Substitutions in a nanobody against a MaoC-like dehydratase domain

The target was the N-terminal region of a MaoC-like dehydratase domain-containing protein from Pseudomonadota. The site was mostly helical, spanning target Asp28 to Leu36 and Ser56 to Glu68, plus Ile22 on a strand and Tyr38 in a loop.

Target sequence: MVDPLTTFEAAEIGRPLREGHIRLTQADVDAFCALLGYDDPAYRADAPGGPVAPTSMGLTFGLRLGWEADVFPPGAIRVGDRNRYGVPARPGDDLTTVLTITARFVRRERKFLEYEMVTRNRTGDLVCSVAFTAIVP

Starting nanobody: QVQLQESGGGLVQAGGSLRLSCAASAADRGIVGMGWYRQAPGKERAAAAAADSGGGTTAADSVKGRFTISRDNAKNTVYLQMNSLKPEDTAVYYCAALSWRSTITMYWGQGTQVTVSS

Computed backbone of the complex, before any changes:
């Protein structure tokens, strides 16, 4: 039985539905950069003032939570995004991501859910917010 | 597992254009970036262009201004528009997708040949 709070019919708007935690490492940043071809000196371990992760790496924290926690229904179609960026993530950060369903509506006979996954560092600063709209069964 | 299918390679005259596409099968789970690498004869495989899931893009200096990468998230497809092609762009072009679920993993396509004649 799927968690009923992930379904269109029973979704509870604004309620934190899932929470995930990650300790970001330089090895994670290095692998991401190597695989995507990001070579800005700011990402290297020896960066002056300490390294940062690429801004786009922040999106992965939210998306990982959604897939690992099996929140997105099978067959859901992603039809729009909006993302927000705050402070960069840094190797050594303890990051917390919270997933919330933020809207539920019907349009043109299709069911829609909106999701938001917000990642914050230990001091509560926004790192990244991933939000998108999906057509769901 | 992510499987990648490239298309669009071929023979083109210098100054011409070509558009590569790469579709990822069942791969919308955890894909955080897609891109293109190329391997010219006698050289190591090198990044040509990449796009992350937030719309950020990179391109090698040798292709900046000539190659444009774009994504169609609804089709799990990435495109490489290659303009003003030069003979030195001749290479096998590989699609790559970066997946980050429990671990970070790159998946590779089989490659498509691009040949630019003078």

All structures and outcomes here were computed from predicted interfaces, not measured. Numbering is sequential along each chain and follows no antibody scheme. Residues belong to the nanobody unless marked as the target's. Each variant was built on and compared with the incumbent, the best design up to that point.

1. The first variant changed Gly33 to Arg in CDR1, Gly56 to Ala in CDR2 and Leu98 to Ile in CDR3. The glycines had grazed target Leu36 and Tyr38 respectively, while Leu98 lay against target Phe32 and Leu35. Computed binding went down sharply, and no reliable pose emerged. A long, charged arginine may have suited this greasy patch poorly, though it was not tested alone.

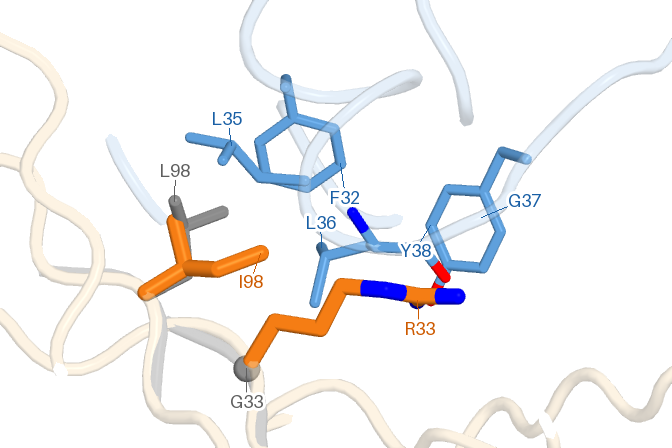
Leu98 to Ile and Gly33 to Arg overlaid on the earlier pose near target Phe32, Leu35 and Leu36, with old side chains gray, new ones orange and target residues blue. In every panel, a dashed line is a polar contact in that particular model; only those that persist from model to model count as bonds in the text.

2. Gly33 to Phe was paired with Arg101 to Asp. Gly33 had skimmed target Leu36, and Arg101, in CDR3, had hydrogen-bonded through its backbone to target Arg64 and also to the backbone of target Trp67. The pair came out far behind in the prediction. With no dependable pose, crowding at 33 and an acid near target Glu68 were only possible explanations.

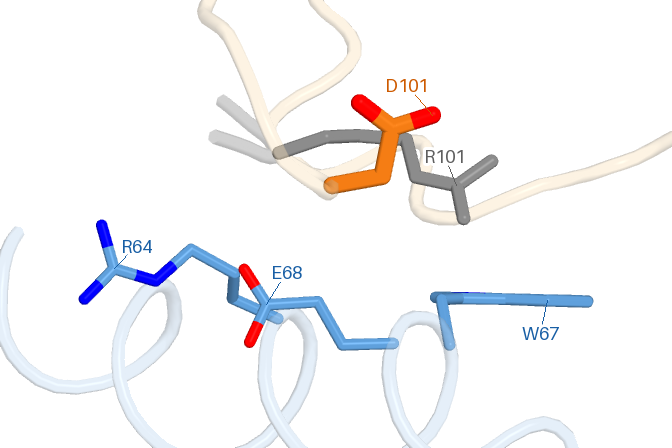
Arg101 to Asp beside target Arg64, Trp67 and Glu68.

3. Next came Gly33 to Asn, again beside target Leu36, and Thr105 to Val at a CDR3 position without steady contact. The modelled interaction got weaker, and the placement was uncertain. Burying a polar amide against leucine could have been costly.

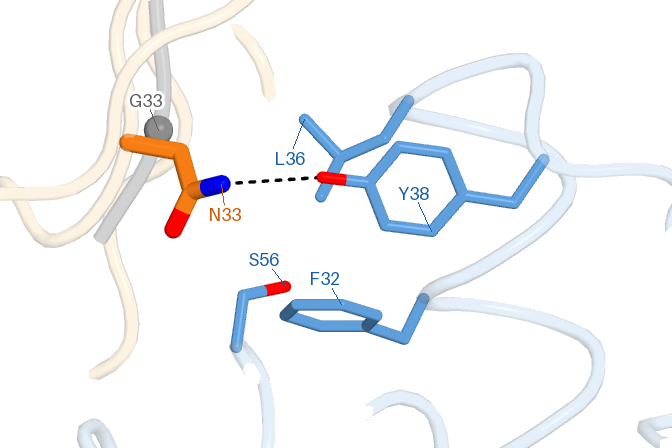
Gly33 to Asn among target Phe32, Leu36, Tyr38 and Ser56.

4. Gly30 to Phe in CDR1 accompanied Gly56 to Val. These glycines had only brushed target Trp67 and Tyr38 respectively. The substitutions were predicted to stabilize the complex greatly, giving a new incumbent. Phe30 nestled against target Leu63, Arg64 and Trp67, while Val56 stayed peripheral. The backbone of Ile104 gained a hydrogen bond to target Asp28, and Asp52 lost its bonds to target Tyr38 and Ser56. The ring covering nonpolar surface seemed the likeliest cause, although it was not isolated.

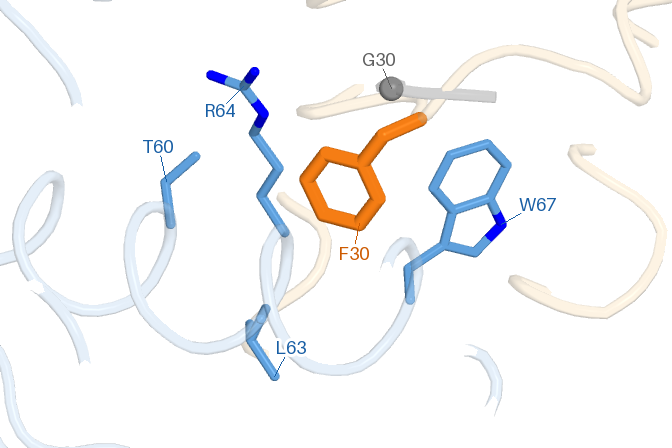
Gly30 to Phe near target Leu63, Arg64 and Trp67, with the old binder overlaid on the new pose.

5. Two CDR2 substitutions followed, Ala50 to Thr and Asp52 to Ala. Ala50 had rested on target Leu35 and Leu36, and Asp52 on target Leu36. This was computed to be highly unfavorable, and the nanobody could not be placed with confidence. Threonine may have crowded the leucines, or alanine left a gap.

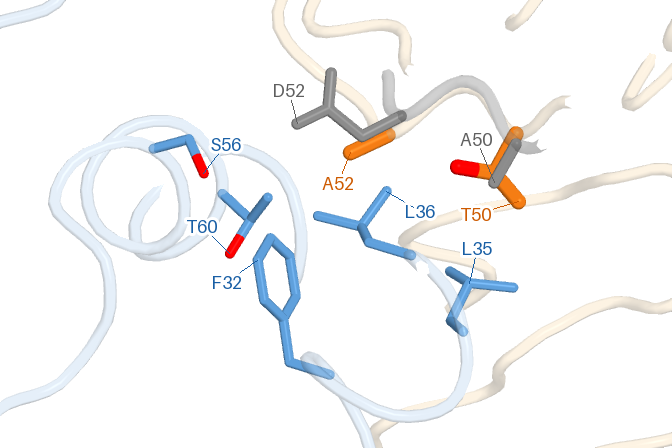
Asp52 to Ala and Ala50 to Thr near target Phe32, Leu35 and Leu36.

6. This variant changed Asp28 to Ser in CDR1 and Thr58 to Asp in CDR2. Asp28 had lightly touched target Trp67, whereas Thr58 had hydrogen-bonded to the backbone of target Leu36 and leaned on that residue and target Tyr38. Computed binding fell steeply, with no trustworthy pose. Aspartate lacks threonine's hydroxyl and methyl, so it plausibly served neither role.

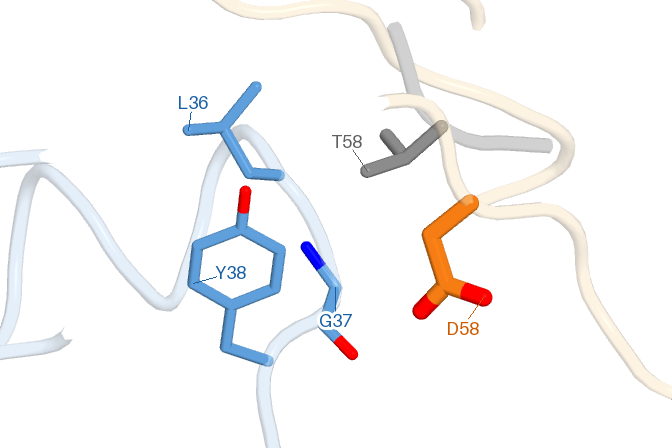
Thr58 to Asp beside target Leu36, Gly37 and Tyr38.

7. Arg29 to Tyr, Phe30 to Leu and Ile104 to Trp came together. Arg29 had grazed target Trp67, and Phe30 had covered target Leu63, Arg64 and Trp67. Ile104, in CDR3, had sat on target Asp28 and Ala31. The modelled interaction became much weaker. Tyr29 remained marginal and Leu30 no longer packed against target Leu63. Trp104 reached target Met57 and Thr60 but lost the backbone bond to target Asp28. Its wider reach apparently did not repay those losses.

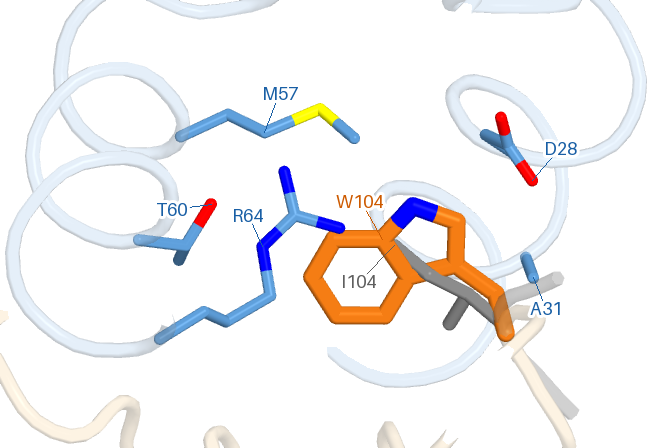
Ile104 to Trp among target Asp28, Ala31, Met57 and Thr60.

8. Arg29 to Ile was combined with Ala50 to Trp and, in CDR3, Thr103 to Tyr. Arg29 and Thr103 had made glancing contact with target Trp67 and Asp28 respectively, and Ala50 had met target Leu35 and Leu36. The prediction put this variant far behind. The nanobody docked differently, with Ile29 on target Phe72 and Ala76 to Arg78, Trp50 on target Leu36 and Tyr38, and Tyr103 without steady contact. Tryptophan was perhaps too large for alanine's place.

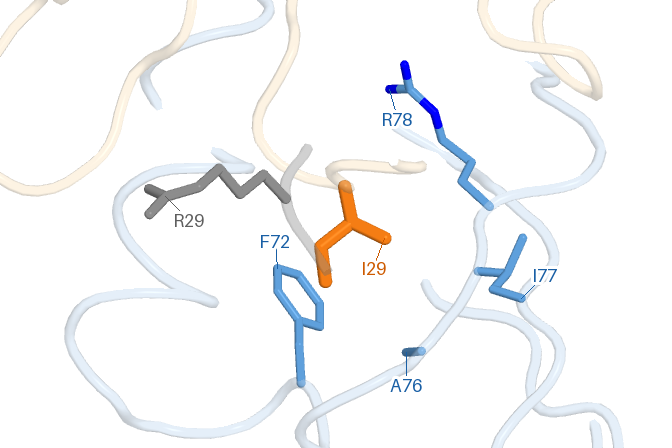
Arg29 to Ile near target Phe72, Ala76, Ile77 and Arg78, with the old binder overlaid on the new pose.

9. The substitutions here were Phe30 to Met, Gly33 to Gln and Ala96 to Val. Phe30 had occupied the target Leu63, Arg64 and Trp67 patch, and the other two had skimmed target Leu35. They were predicted to destabilize the complex severely. Gln33 hydrogen-bonded to the backbone of target Phe32, and both Gln33 and Val96 pressed on target Leu35. Met30, however, lay on target Arg64 and Glu68, so leaving target Leu63 and Trp67 may have outweighed the additions.

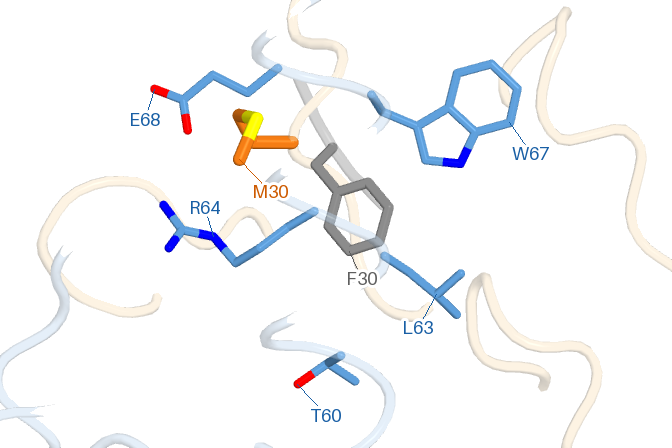
Phe30 to Met near target Leu63, Arg64, Trp67 and Glu68.

10. Phe30 to Val and Gly33 to Val revisited the positions facing target Trp67 and Leu35 respectively. Computed binding dropped a long way. Val33 met target Phe32, Leu35 and Leu36, and Arg29 formed a salt bridge with target Asp70. But Val30 packed only on target Glu68, and Trp100 lost target Thr60. Valine was probably too short to replace the ring.

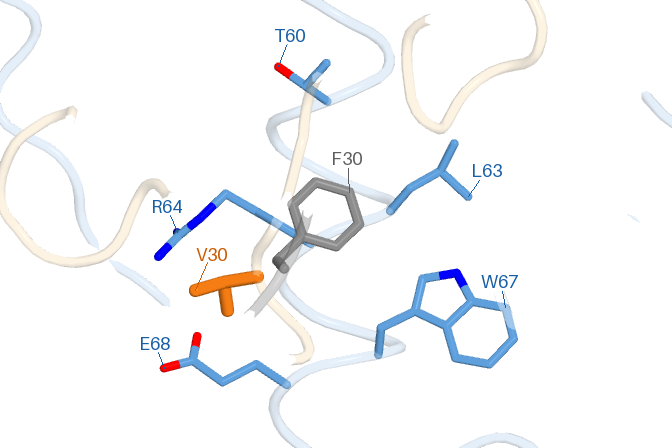
Phe30 to Val near target Leu63, Arg64, Trp67 and Glu68.

11. CDR1 received Asp28 to Gly, Val32 to Pro and Gly33 to Ala. Val32 had lain on target Phe32 and Thr60, while Asp28 and Gly33 had brushed target Trp67 and Leu35 respectively. This variant came out ahead in the prediction and became the incumbent. Gly28 stayed marginal, Pro32 kept only target Thr60, and Ala33 and framework Tyr37 settled against target Leu35. A methyl may have filled a small gap while proline stiffened the loop, but their effects could not be separated.

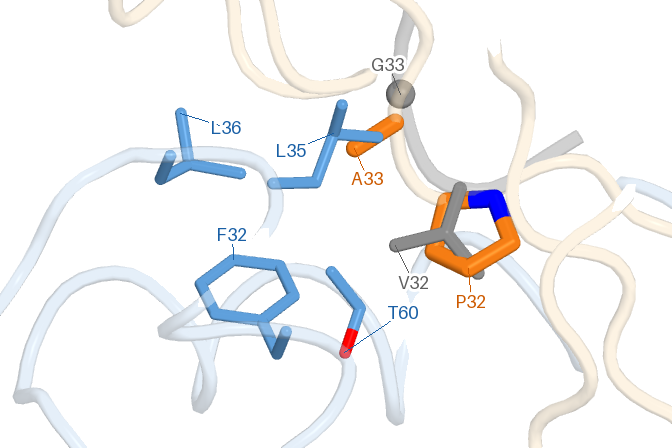
Val32 to Pro and Gly33 to Ala near target Phe32, Leu35 and Thr60.

12. Asp52 to Leu, Thr58 to Tyr and Trp100 to Thr were made at once. Asp52 had touched target Phe32, and Thr58 had held target Leu36 and Tyr38. Trp100, in CDR3, had spanned target Ile22, Thr60, Phe61 and Arg64. The set was computed to be very unfavorable and gave no credible pose. Removing the broad indole was an obvious suspect, as was losing Thr58's hydrogen bond.

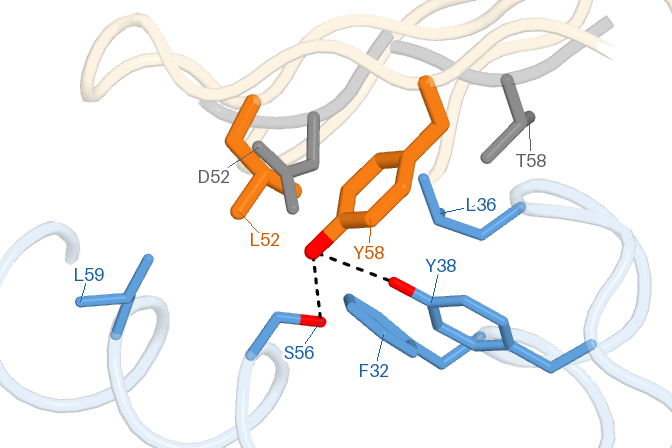
Asp52 to Leu and Thr58 to Tyr near target Phe32, Leu36 and Tyr38.

13. Ser53 to Ala in CDR2 went with Ser99 to Val in CDR3. Ser53 had grazed target Thr60 and Leu63, and Ser99 had no lasting contact. The modelled interaction got stronger, and both were carried forward. Ala53 only brushed target Leu63 and Val99 still had no steady partner, so their own contacts did not explain the gain. Elsewhere, target Trp67 gained a hydrogen bond with the Gly28 backbone and packing from framework Asn76, suggesting that the loops had resettled.

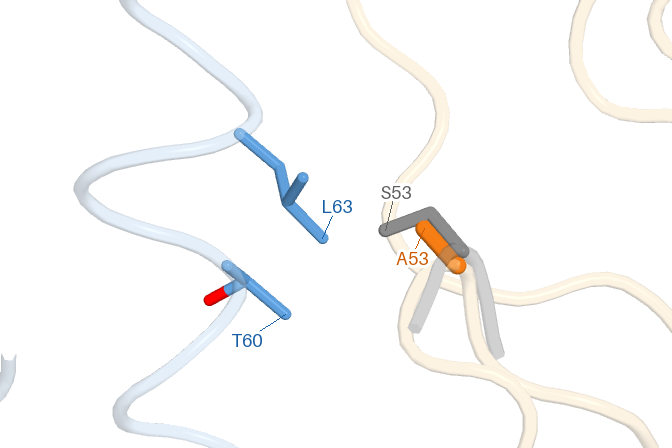
Ser53 to Ala beside target Thr60 and Leu63.

14. Gly28 to Arg and Gly35 to Asp were tried together. Gly28 had made the backbone bond to target Trp67, and Gly35 had skimmed target Leu35. Computed binding went down heavily, leaving no reliable pose. Arginine may have disturbed the loop's shape, or aspartate buried a charge beside leucine.

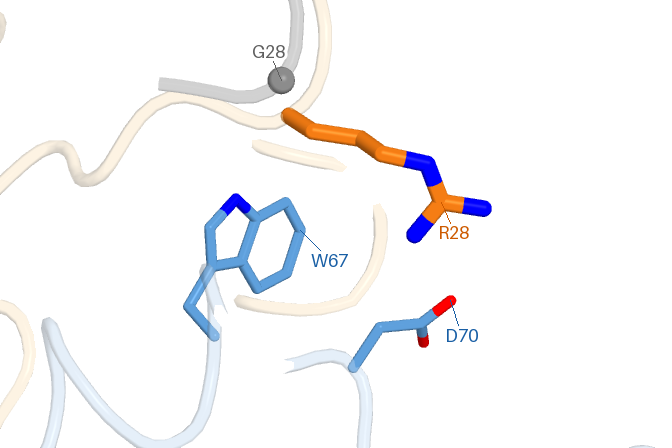
Gly28 to Arg near target Trp67 and Asp70, overlaid on the earlier pose.

15. Phe30 to Tyr was joined by Leu98 to Tyr. Phe30 had contacted target Thr60, Leu63, Arg64 and Trp67, and Leu98 target Ala31, Phe32 and Leu35. A large destabilization was predicted, with the placement unresolved. Either position may have lacked room or a partner for tyrosine's hydroxyl.

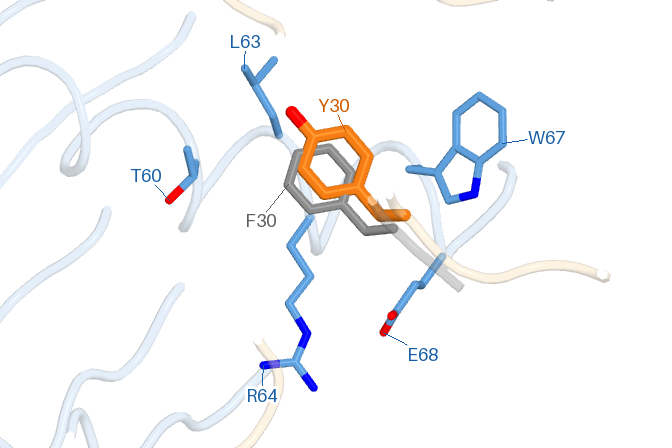
Phe30 to Tyr near target Leu63, Arg64 and Trp67, overlaid on the earlier pose.

16. Asp52 to Thr was paired with Arg101 to Glu. Asp52 had rested on target Phe32 and Leu36, and the Arg101 backbone had bonded to target Arg64. Computed binding was essentially unchanged, so the incumbent stayed. Both new residues kept those contacts, suggesting that neither original charge was essential. A backbone bond can survive even a charge reversal.

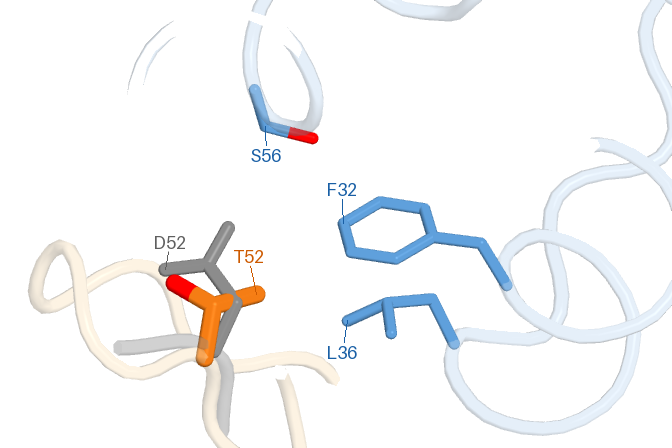
Asp52 to Thr beside target Phe32, Leu36 and Ser56.

The best design was variant 13, which came out far ahead of the start in the prediction and had a confidently modelled interface. It carried Asp28 to Gly, Gly30 to Phe, Val32 to Pro, Gly33 to Ala, Ser53 to Ala, Gly56 to Val and Ser99 to Val.

Final nanobody: QVQLQESGGGLVQAGGSLRLSCAASAAGRFIPAMGWYRQAPGKERAAAAAADAGGVTTAADSVKGRFTISRDNAKNTVYLQMNSLKPEDTAVYYCAALVWRSTITMYWGQGTQVTVSS

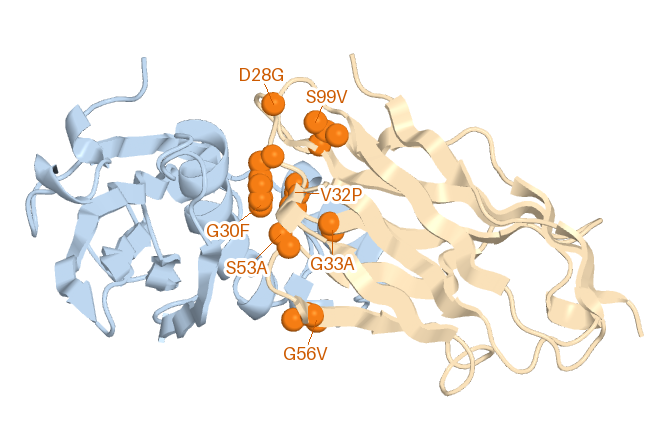
The final complex, with the target pale blue, the nanobody pale orange and side chains that differ from the start as orange spheres.

For this target, the predictions favored aromatic side chains on either side of target Arg64: Phe30 against target Leu63 and Trp67, and Trp100 against target Ile22 and Phe61. Around target Phe32, Leu35 and Leu36, they favored small residues at 33 and 50, with Leu98, Met106 and Tyr37 completing the packing. Thr58 and Tyr37 supplied hydrogen bonds to the target backbone, and the backbones of Gly28, Arg101 and Ile104 bonded to target Trp67, Arg64 and Asp28 respectively. Positions 52 and 101 tolerated threonine and glutamate together.

The predictions disfavored variants that replaced Phe30, Thr58 or Trp100, went beyond alanine at 33 or 50, or put new charge beside the target's leucines, even when extra contacts appeared. Since every variant combined substitutions, these preferences remained inferences.